# Reshaping a nanobody against a bacterial four-helix bundle

The starting design was a nanobody with all three binding loops resting on a bacterial four-helix bundle protein. CDR3 lay across the helices, CDR2 met the neighbouring loops, and CDR1 touched both.

Target: MGNYKKLDVYNLAHELTINIYKITRCFPDDEKFSLVSQLRRASLSIPTNIAEGSGQLSKVNYIRFLGIARGSSFEVEYLLKLSKDFGYLNEEYYKQLNQQNESILRMLNGLIKSLKG

Starting nanobody: QVQLQESGGGLVQPGGSLRLSCAASGFTSSFYVMSWVRQAPGEGREWVSGIHSHNGFKDYADSVKGRFTIARDNVKNTLYLLMDSLKSDDTAVYYCAKKVYLFTENGLEIKESWGQGTQVTVSS

The two are predicted to dock like this:
């Protein structure tokens, strides 16, 4: 399918994952195995499914993995909002992370559409 | 850049009280954590307490819960540690630390600053 490392969506998803790992270190310790774990897992799932999809032998399978990445992007959207609502993120930092995630979602939608023809 | 200056340390008898202060100046953001960390002679650093800028959450090491209180004066930009019921095991250099989370052109960066420390000695 192609070199996923050159895809803008992969690189932005990688960056978002790193940012989420960094900022969740300051979340309360009692969230370590709940909200922190879920947010990190969802964000990590985006670039990993893009990479796995690029290794598939068919467009149908590639699109399937991109759909999983897209679903994880929606999960990140919700968990970031929850993090803001609990006060773990302020408005400014929530907007920065959410804007990165919205860009990833738009790119995933575009890539899926282009692969469907 | 962040500059931190601790004060308020000294010699105190067991059961006594001290209030440590940490005056903060320089660069900041809307998202940071301030902490007290102590180091006894020949030992590693032990996190004591922390406070979050964005929601005011406070946390304490088990060894100091119920005896120490962390507080921040946002107007004076000063972090405090009120230490009560002091024990000989509390003898250490107490450091103030600040972690600032900052979005830059290179992504989210964490900038960590430390003060020079203030000595607390608890002895009879």
């Amino acid at each position: 399918m192609g070199n996923y490392k050159k895809l803008d969506v992969y690189n932005l998803a990688h960056e978002l994952t790193i940012n989420i790992y960094k900022i969740t270190r300051c979340f309360p310790d009692d969230e370590k195995f709940s909200l922190v774990s879920q947010l990190r897992r969802a964000s990590l799932s985006i670039p990993t499914n893009i990479a796995e999809g690029s290794g598939q032998l068919s467009k149908v399978n590639y699109i399937r993995f991109l759909g999983i990445a897209r679903g994880s992007s929606f999960e990140v959207e919700y968990l970031l909002k929850l993090s803001k609502d609990f006060g773990y993120l302020n408005e400014e930092y929530y907007k920065q992370l959410n804007q990165q995630n919205e860009s990833i979602l738009r790119m995933l939608n575009g890539l899926i559409k282009s692969l469907k023809g | 850049q962040v500059q931190l200056q601790e004060s308020g340390g000294g010699l105190v008898q067991p059961g006594g009280s001290l209030r440590l202060s940490c005056a903060a100046s320089g660069f900041t953001s809307s998202f940071y954590v301030m902490s007290w960390v102590r180091q006894a002679p020949g030992e590693g650093r032990e996190w004591v307490s922390g406070i979050h800028s964005h929601n005011g959450f406070k946390d304490y090491a088990d060894s100091v819960k119920g005896r120490f209180t962390i507080a921040r004066d946002n107007v004076k930009n000063t972090l405090y540690l009120l230490m009560d019921s002091l024990k000989s095991d509390d003898t250490a250099v107490y450091y103030c630390a600040k972690k600032v989370y900052l979005f830059t052109e290179n992504g989210l960066e964490i900038k960590e600053s430390w003060g020079q420390g203030t000595q607390v000695t608890v002895s009879s």

Numbering runs sequentially along each chain, without an antibody scheme. The binder's Phe31, Tyr101, Phe103 and Leu108 covered a largely hydrophobic patch including target Ile23, Cys26, Tyr93 and Leu97.

All structures and outcomes here came from computation, with no affinity measured. Each mutant was built on the running best and compared with it. Substituted residues always belong to the binder, and their contact partners to the target.

## His54 to Asp, Asn106 to Gly, Ile110 to Val

His54 lay against target Tyr88 and hydrogen-bonded to its backbone, Ile110 touched Lys22, and Asn106 had no steady partner. With Asp54, Gly106 and Val110, the modelled interaction got much weaker. The nanobody could not be placed reliably, leaving no contacts to explain why.

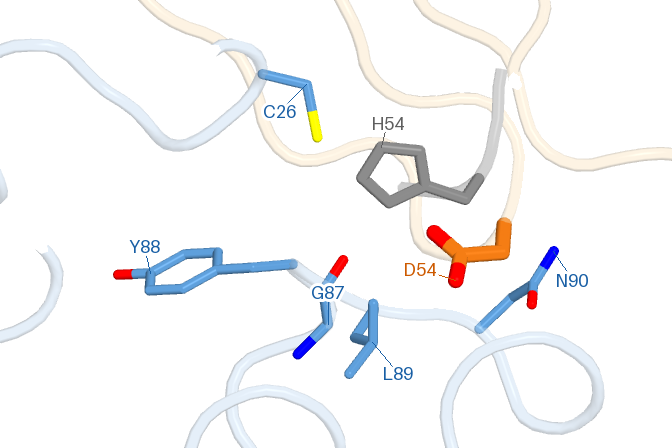
His54 to Asp near target Tyr88 and Asn90, with the old side chain gray, the new one orange and target residues blue. The close-ups each come from a single predicted structure, whose polar contacts are dashed; the text goes by what most predictions agree on, which may be fewer bonds.

## His54 to Val, Ile110 to Trp

This mutant put valine in place of the histidine on target Tyr88, and tryptophan in place of the isoleucine on Lys22. Predicted binding was sharply reduced, and no dependable pose emerged. Valine's side chain cannot hydrogen-bond and tryptophan needs more room, so either may have contributed.

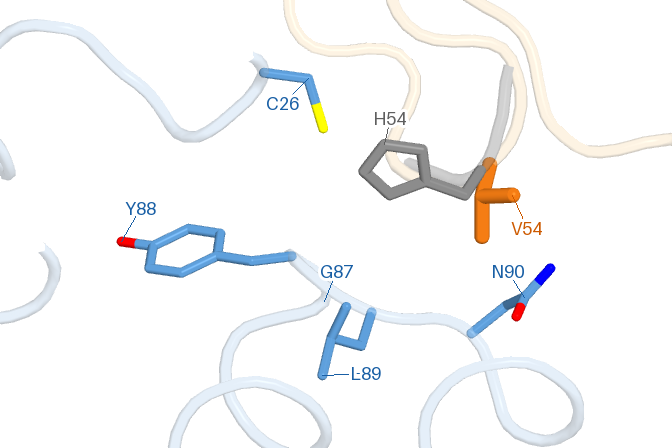
His54 to Val, overlaid on the earlier pose beside target Gly87, Tyr88 and Asn90.

## Tyr101 to Phe, Asn106 to Gly

Tyr101, which rested on target Ile23 and Cys26 and made a backbone hydrogen bond to Tyr93, lost its hydroxyl, while unengaged Asn106 lost its side chain. The pair was computed to be unfavorable. Phe101 kept those contacts and binder Leu108 gained packing against target Lys22, so the contacts did not explain the decline.

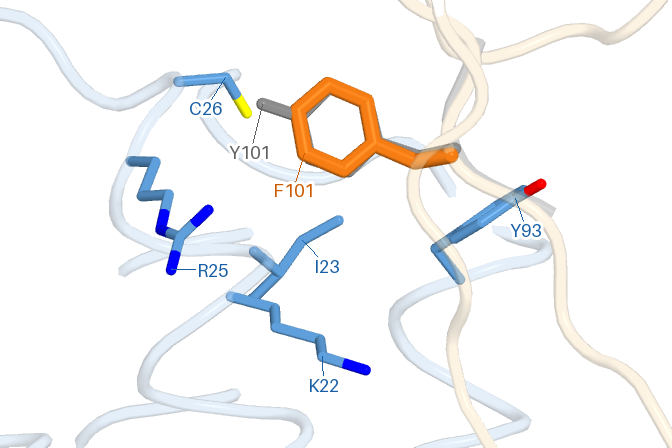
Tyr101 to Phe among target Ile23, Cys26 and Tyr93.

## Ser30 to Asp, His54 to Gly

Ser30 hydrogen-bonded to target Asn90 and Glu92, and His54 to the Tyr88 backbone. Replacing them with aspartate and glycine was expected to hurt badly. No convincing complex formed. Binder Asp30 may have repelled target Glu92, though its effect was not isolated.

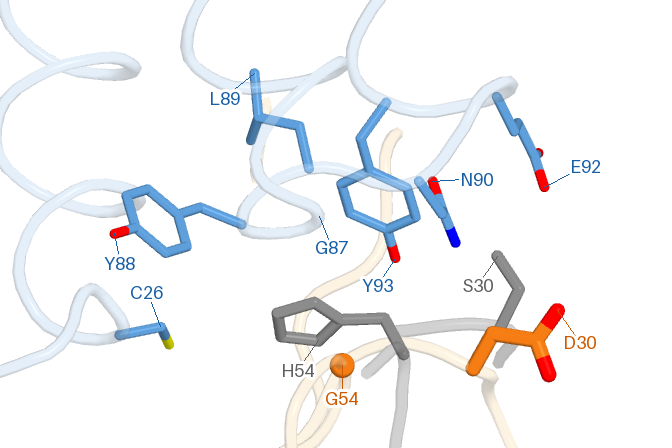
Ser30 to Asp and His54 to Gly near target Tyr88, Asn90 and Glu92.

## Ser30 to Leu, Phe57 to Trp

Leucine replaced the serine bonded to target Asn90 and Glu92, and tryptophan enlarged the ring lying on Pro28 and Tyr88. This mutant was expected to be a far weaker binder. Its placement was uncertain, perhaps because the added bulk fitted poorly along that edge.

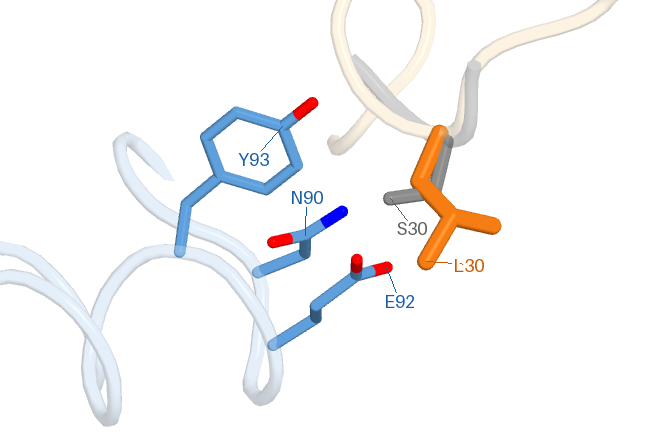
Ser30 to Leu, overlaid on the earlier pose beside target Asn90, Glu92 and Tyr93.

## His52 to Arg, Tyr101 to Phe, Gly107 to Leu

Before these substitutions, His52 touched target Cys26, Tyr101 covered Ile23 and Cys26, and Gly107 only grazed Glu15 and Asn19. Predicted binding improved, and this mutant became the running best.

Arg52 hydrogen-bonded to the Cys26 backbone and touched Pro28, Leu107 leaned on Glu15, and Phe101 kept the tyrosine's contacts. New backbone hydrogen bonds joined binder Glu105 to target Gln96, and binder Asn106 to target Asn19 and Gln100. Arginine's reach and a better-seated CDR3 plausibly contributed.

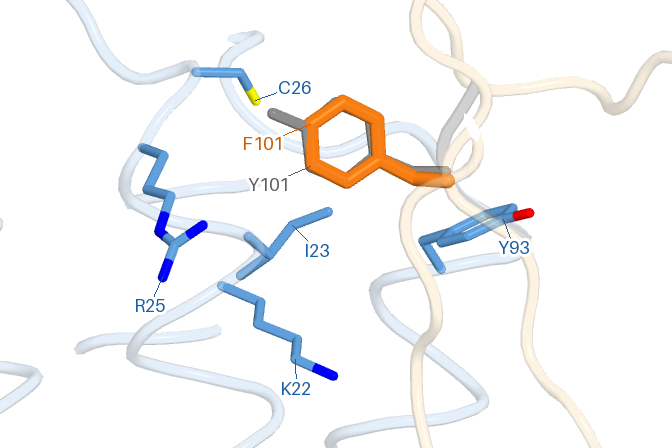
Tyr101 to Phe beside target Ile23, Arg25, Cys26 and Tyr93.

## His54 to Asp, Ile110 to Val

His54 now bonded to the backbone of target Gly87 and touched Asn90, while Ile110 still met Lys22. With aspartate and valine in their places, the modelled interaction got stronger, and both were kept.

Val110 held on to Lys22, but Asp54 only brushed Asn90, and binder Ser30 lost its hydrogen bonds. In exchange, binder Arg52 gained packing and a hydrogen bond at target Tyr88, and binder Phe57 met target Gly87. Both substitutions had appeared in the unsuccessful first mutant, so context evidently mattered, possibly because arginine could now take over Tyr88.

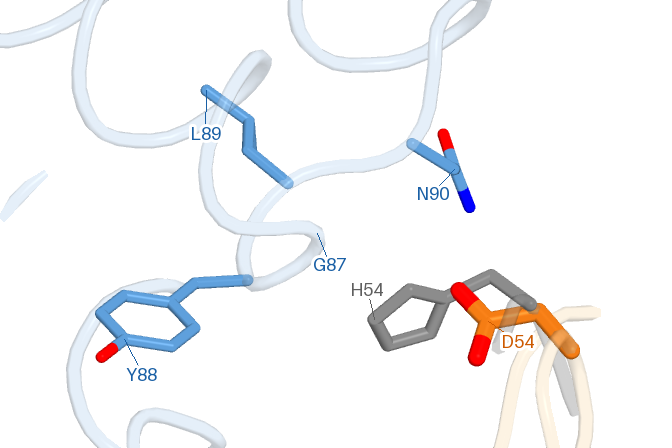
His54 to Asp beside target Gly87, Tyr88 and Asn90.

## Asn106 to Gly, Leu108 to Ile

Asn106 used its backbone to bond to target Asn19 and Gln100. Leu108 did likewise with Asn19 and Lys22, while nestling against them, Ile23 and Tyr93. Switching to glycine and isoleucine was computed to be favorable, giving a new running best.

Those contacts all survived. Binder Phe101 also reached target Arg25, although binder Asp59 came near the like-charged target Asp30. Glycine's flexibility and isoleucine's branching may have let the loop settle more comfortably.

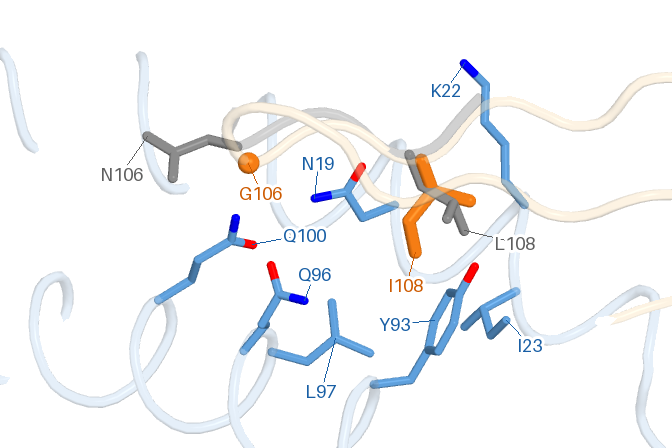
Leu108 to Ile and Asn106 to Gly with target Asn19, Lys22, Tyr93 and Gln100.

## Asp59 to Trp, Phe101 to His

Tryptophan replaced the aspartate near target Asp30, and histidine replaced the ring spanning Ile23, Arg25 and Cys26. The modelled interaction got much weaker.

Trp59 touched Cys26 and bonded to the Phe27 backbone, but His101 kept only its backbone bond to Tyr93. Binder Val33, Trp47 and Arg52 also lost packing. A polar ring probably suited the hydrophobic patch poorly, and the new tryptophan may have displaced its neighbours.

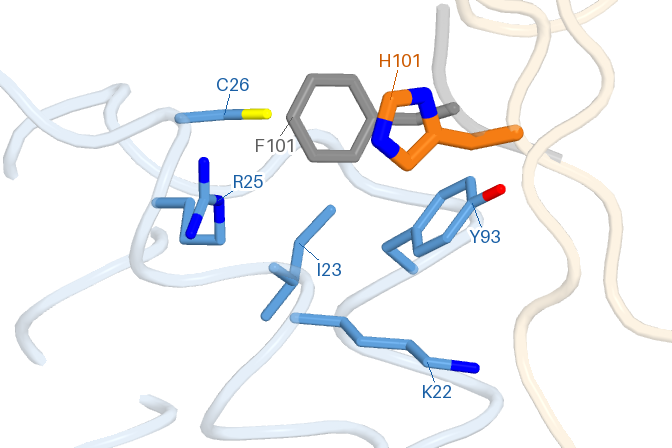
Phe101 to His among target Ile23, Arg25 and Cys26.

## Phe31 to Trp, Lys99 to Gln

Phe31 rested on target Cys26, and Lys99 sat near the similarly positive Arg25. Enlarging the ring and removing the charge greatly reduced predicted binding.

Trp31 reached Ile23, Cys26, Asn90 and Tyr93, while Gln99 had no lasting partner. However, binder Val33 left target Cys26 and binder Trp47 left target Asp29, suggesting that the larger ring made its contacts at the expense of the surrounding fit.

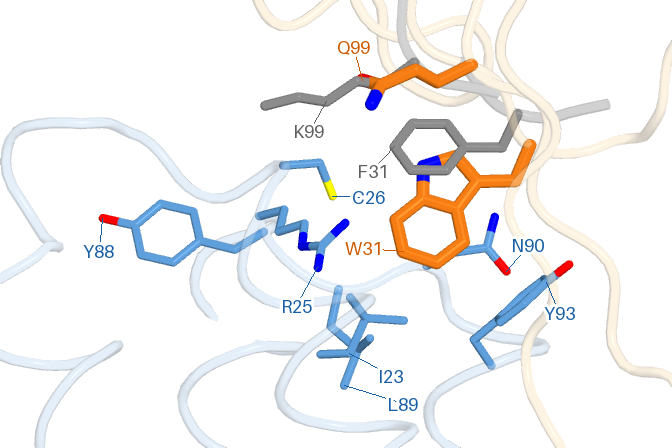
Phe31 to Trp and Lys99 to Gln near target Arg25, Cys26 and Tyr93.

## Phe101 to Met, Leu107 to Trp

Methionine replaced the ring on target Ile23, Arg25 and Cys26, and tryptophan replaced the leucine on Glu15. The combination was computed to be strongly unfavorable.

Trp107 added Ile18. Met101 touched Cys26 and Tyr93 but gave up Ile23 and Arg25, and binder Glu112 lost its salt bridge to target Arg25. A flexible chain may have been a poor stand-in for a flat ring.

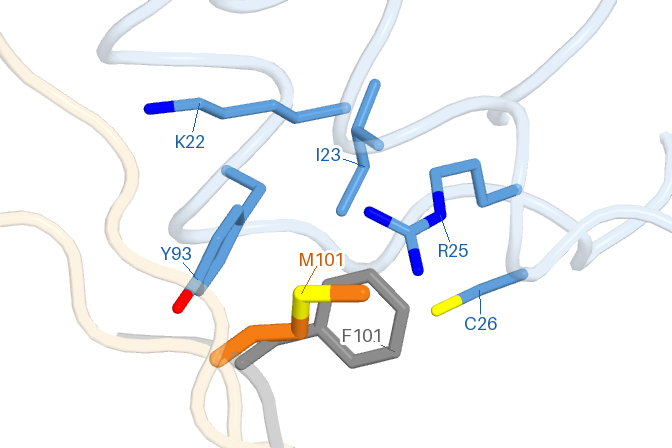
Phe101 to Met with target Ile23, Arg25, Cys26 and Tyr93.

## Arg52 to Gln, Asp59 to Ser

Arg52 bonded to the backbones of target Cys26 and Tyr88 and lay against Tyr88, while Asp59 sat near Asp30. With glutamine and serine, predicted binding was essentially unchanged, and the running best stayed.

Gln52 preserved the hydrogen bonds, Ser59 touched Pro28, and binder Phe57 picked up the packing on target Tyr88. This suggested that hydrogen bonding mattered more than positive charge at position 52.

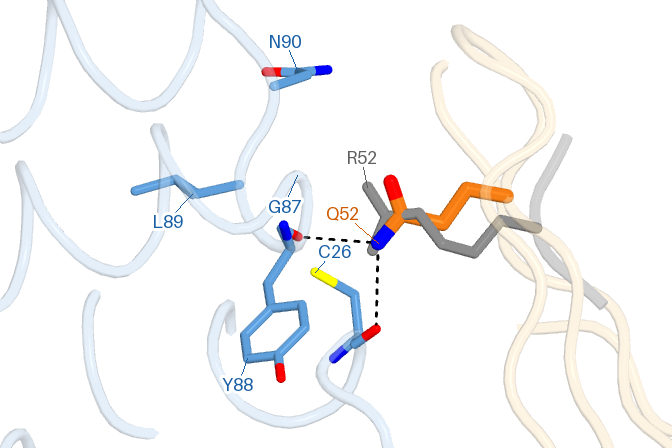
Arg52 to Gln near target Cys26 and Tyr88.

## Arg52 to Lys, Asn55 to Thr

Lysine replaced the arginine bridging target Cys26 and Tyr88, and threonine replaced the asparagine bonded to the Gly87 backbone. The result was expected to be a weaker binder. Lys52 bonded only to Tyr88, and Thr55 made no consistent contact. A looser hold on the target's backbone was the likely cost.

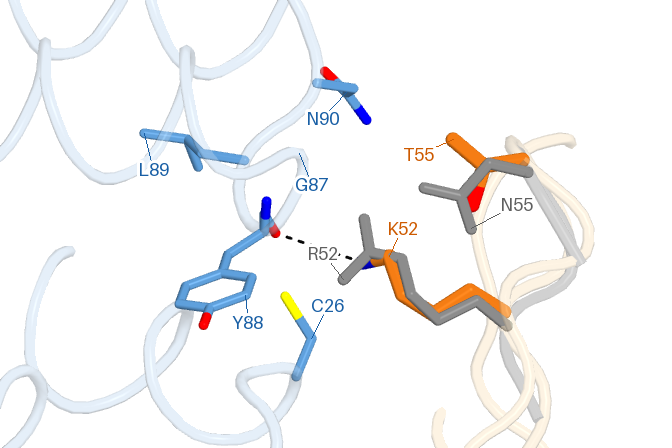
Arg52 to Lys and Asn55 to Thr beside target Cys26, Gly87 and Tyr88.

## Phe101 to Thr, Ile108 to Arg

Phe101 and Ile108 both covered target Ile23 and contacted Tyr93. Exchanging them for threonine and arginine was expected to hurt severely. No reliable binding arrangement remained, probably because the mutant removed a ring and brought a charge to the hydrophobic centre.

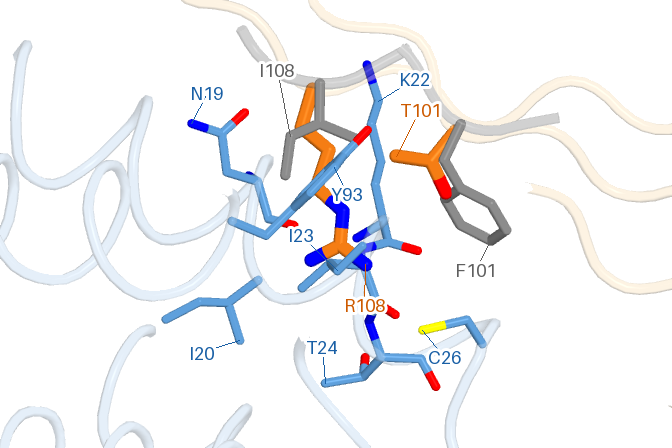
Ile108 to Arg and Phe101 to Thr, overlaid on the earlier pose near target Lys22, Ile23 and Tyr93.

## Phe103 to Asn, Ile108 to Thr

Phe103 lay along target Tyr93, Gln96 and Leu97, and Ile108 sat among Asn19, Lys22, Ile23 and Tyr93. With smaller, polar residues at both positions, the modelled interaction got weaker.

Asn103 and the backbone of binder Gly106 gained hydrogen bonds to target Gln96, but Asn103 missed Leu97 and Thr108 missed Ile23. The new bonds apparently did not repay the lost hydrophobic surface.

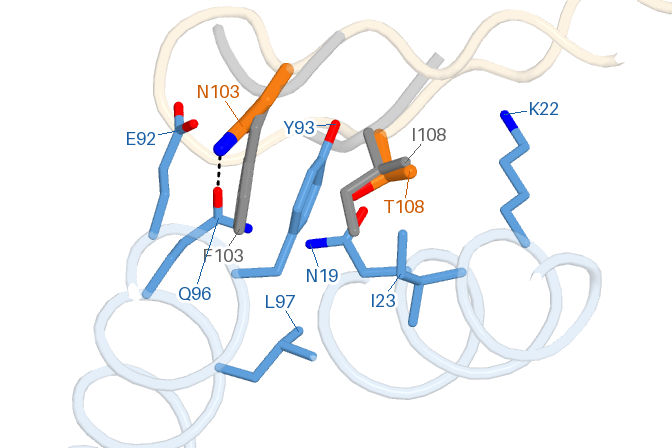
Ile108 to Thr and Phe103 to Asn with target Ile23, Tyr93, Gln96 and Leu97.

## Phe57 to Arg, Phe103 to Leu

By now Phe57 only skimmed target Pro28, whereas Phe103 covered Tyr93, Gln96 and Leu97 and made a backbone bond to Tyr93. Arginine and leucine were together expected to help, and the mutant became the running best.

Arg57 lay against Tyr88 and bonded to the Phe86 backbone. Leu103 touched Glu92, Tyr93 and Gln96, without the backbone bond. Binder Asp59 traded its proximity to target Asp30 for contact with Pro28. Arginine plausibly put an underused position to work while leucine retained enough nonpolar cover.

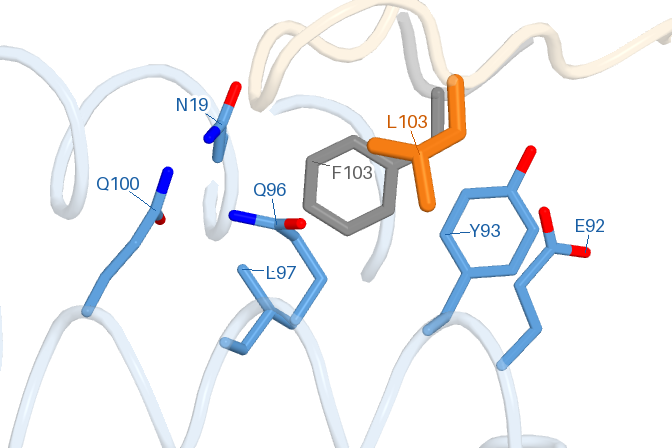
Phe103 to Leu beside target Glu92, Tyr93 and Gln96.

## Arg57 to Tyr, Leu107 to Ser, Val110 to Tyr

These substitutions replaced the arginine on target Phe86 and Tyr88, the leucine on Glu15 and the valine on Lys22. Predicted binding was reduced.

Tyr110 reached both Lys22 and Arg25, but Tyr57 found no steady partner and Ser107 made only glancing contact. Binder Asp59 also sat near target Asp30 again. The losses seemingly outweighed the extra packing.

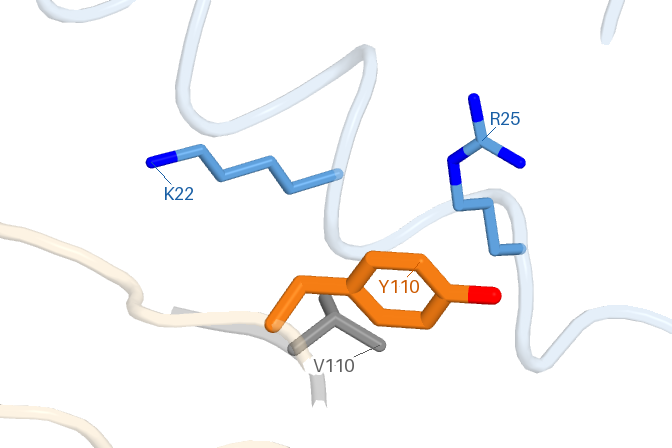
Val110 to Tyr beside target Lys22 and Arg25.

## Asp59 to Gly, Ile108 to Leu

Asp59 touched target Pro28, and Ile108 combined central packing with backbone bonds to Asn19 and Lys22. With glycine and leucine, the mutant was expected to be a much weaker binder.

Gly59 lost contact, Leu108 kept its packing but dropped the Asn19 bond, and binder Lys99 and Leu107 lost contacts with target Arg25 and Glu15, respectively. Leucine had supported the Asn19 bond earlier, so a wider shift in seating may have been responsible.

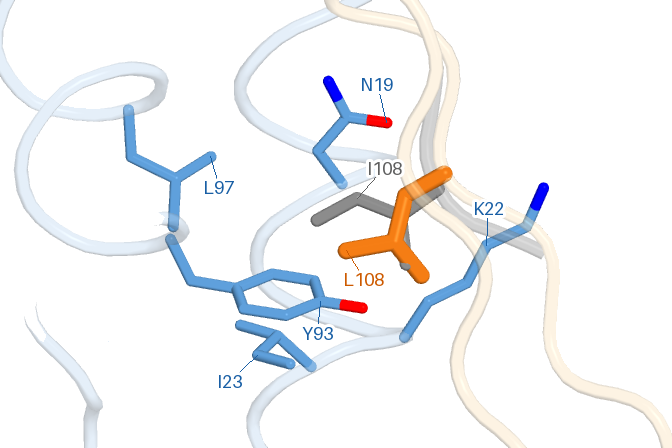
Ile108 to Leu among target Asn19, Lys22, Ile23 and Tyr93.

## The final design

The overall best was the mutant that introduced Arg57 and Leu103. It also carried Arg52, Asp54, Phe101, Gly106, Leu107, Ile108 and Val110 from earlier mutants. Its interface was modelled with confidence, and predicted binding was greatly improved over the start.

Final nanobody: QVQLQESGGGLVQPGGSLRLSCAASGFTSSFYVMSWVRQAPGEGREWVSGIRSDNGRKDYADSVKGRFTIARDNVKNTLYLLMDSLKSDDTAVYYCAKKVFLLTEGLIEVKESWGQGTQVTVSS

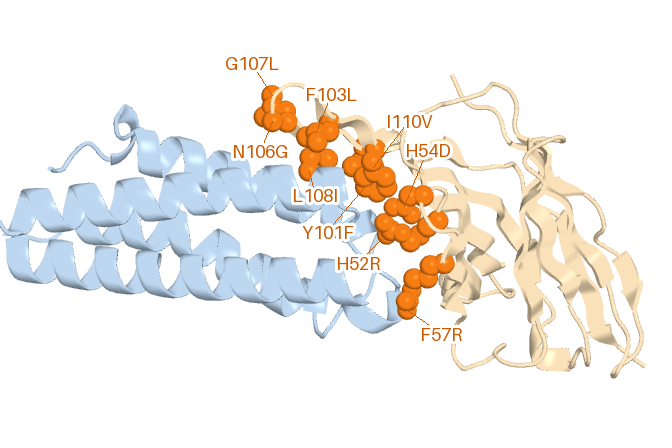
The final complex, with the target pale blue, the binder pale orange and side chains that differ from the start as orange spheres.

## What this target wants from a binder

The predictions favored a hydrophobic CDR3 over target Ile23, Cys26 and Tyr93, with phenylalanine at binder position 101, isoleucine at 108 and a nonpolar residue such as leucine at 103. The backbone at binder positions 106 and 108 secured the loop to target Asn19, Lys22 and Gln100. Around it, binder Leu107 and Val110 added packing, and Glu112 paired with target Arg25.

In CDR2, they favored side chains able to donate hydrogen bonds to the target backbone from Phe86 to Tyr88: arginine or possibly glutamine at 52, asparagine at 55 and arginine at 57.

They disfavored mutants with histidine, threonine or methionine at 101, polar residues at 108, or new tryptophans, even when these added contacts. Because substitutions always came in groups, these preferences remain inferences, and they depended on context: every substitution in the poorly performing first mutant ended up in the final design.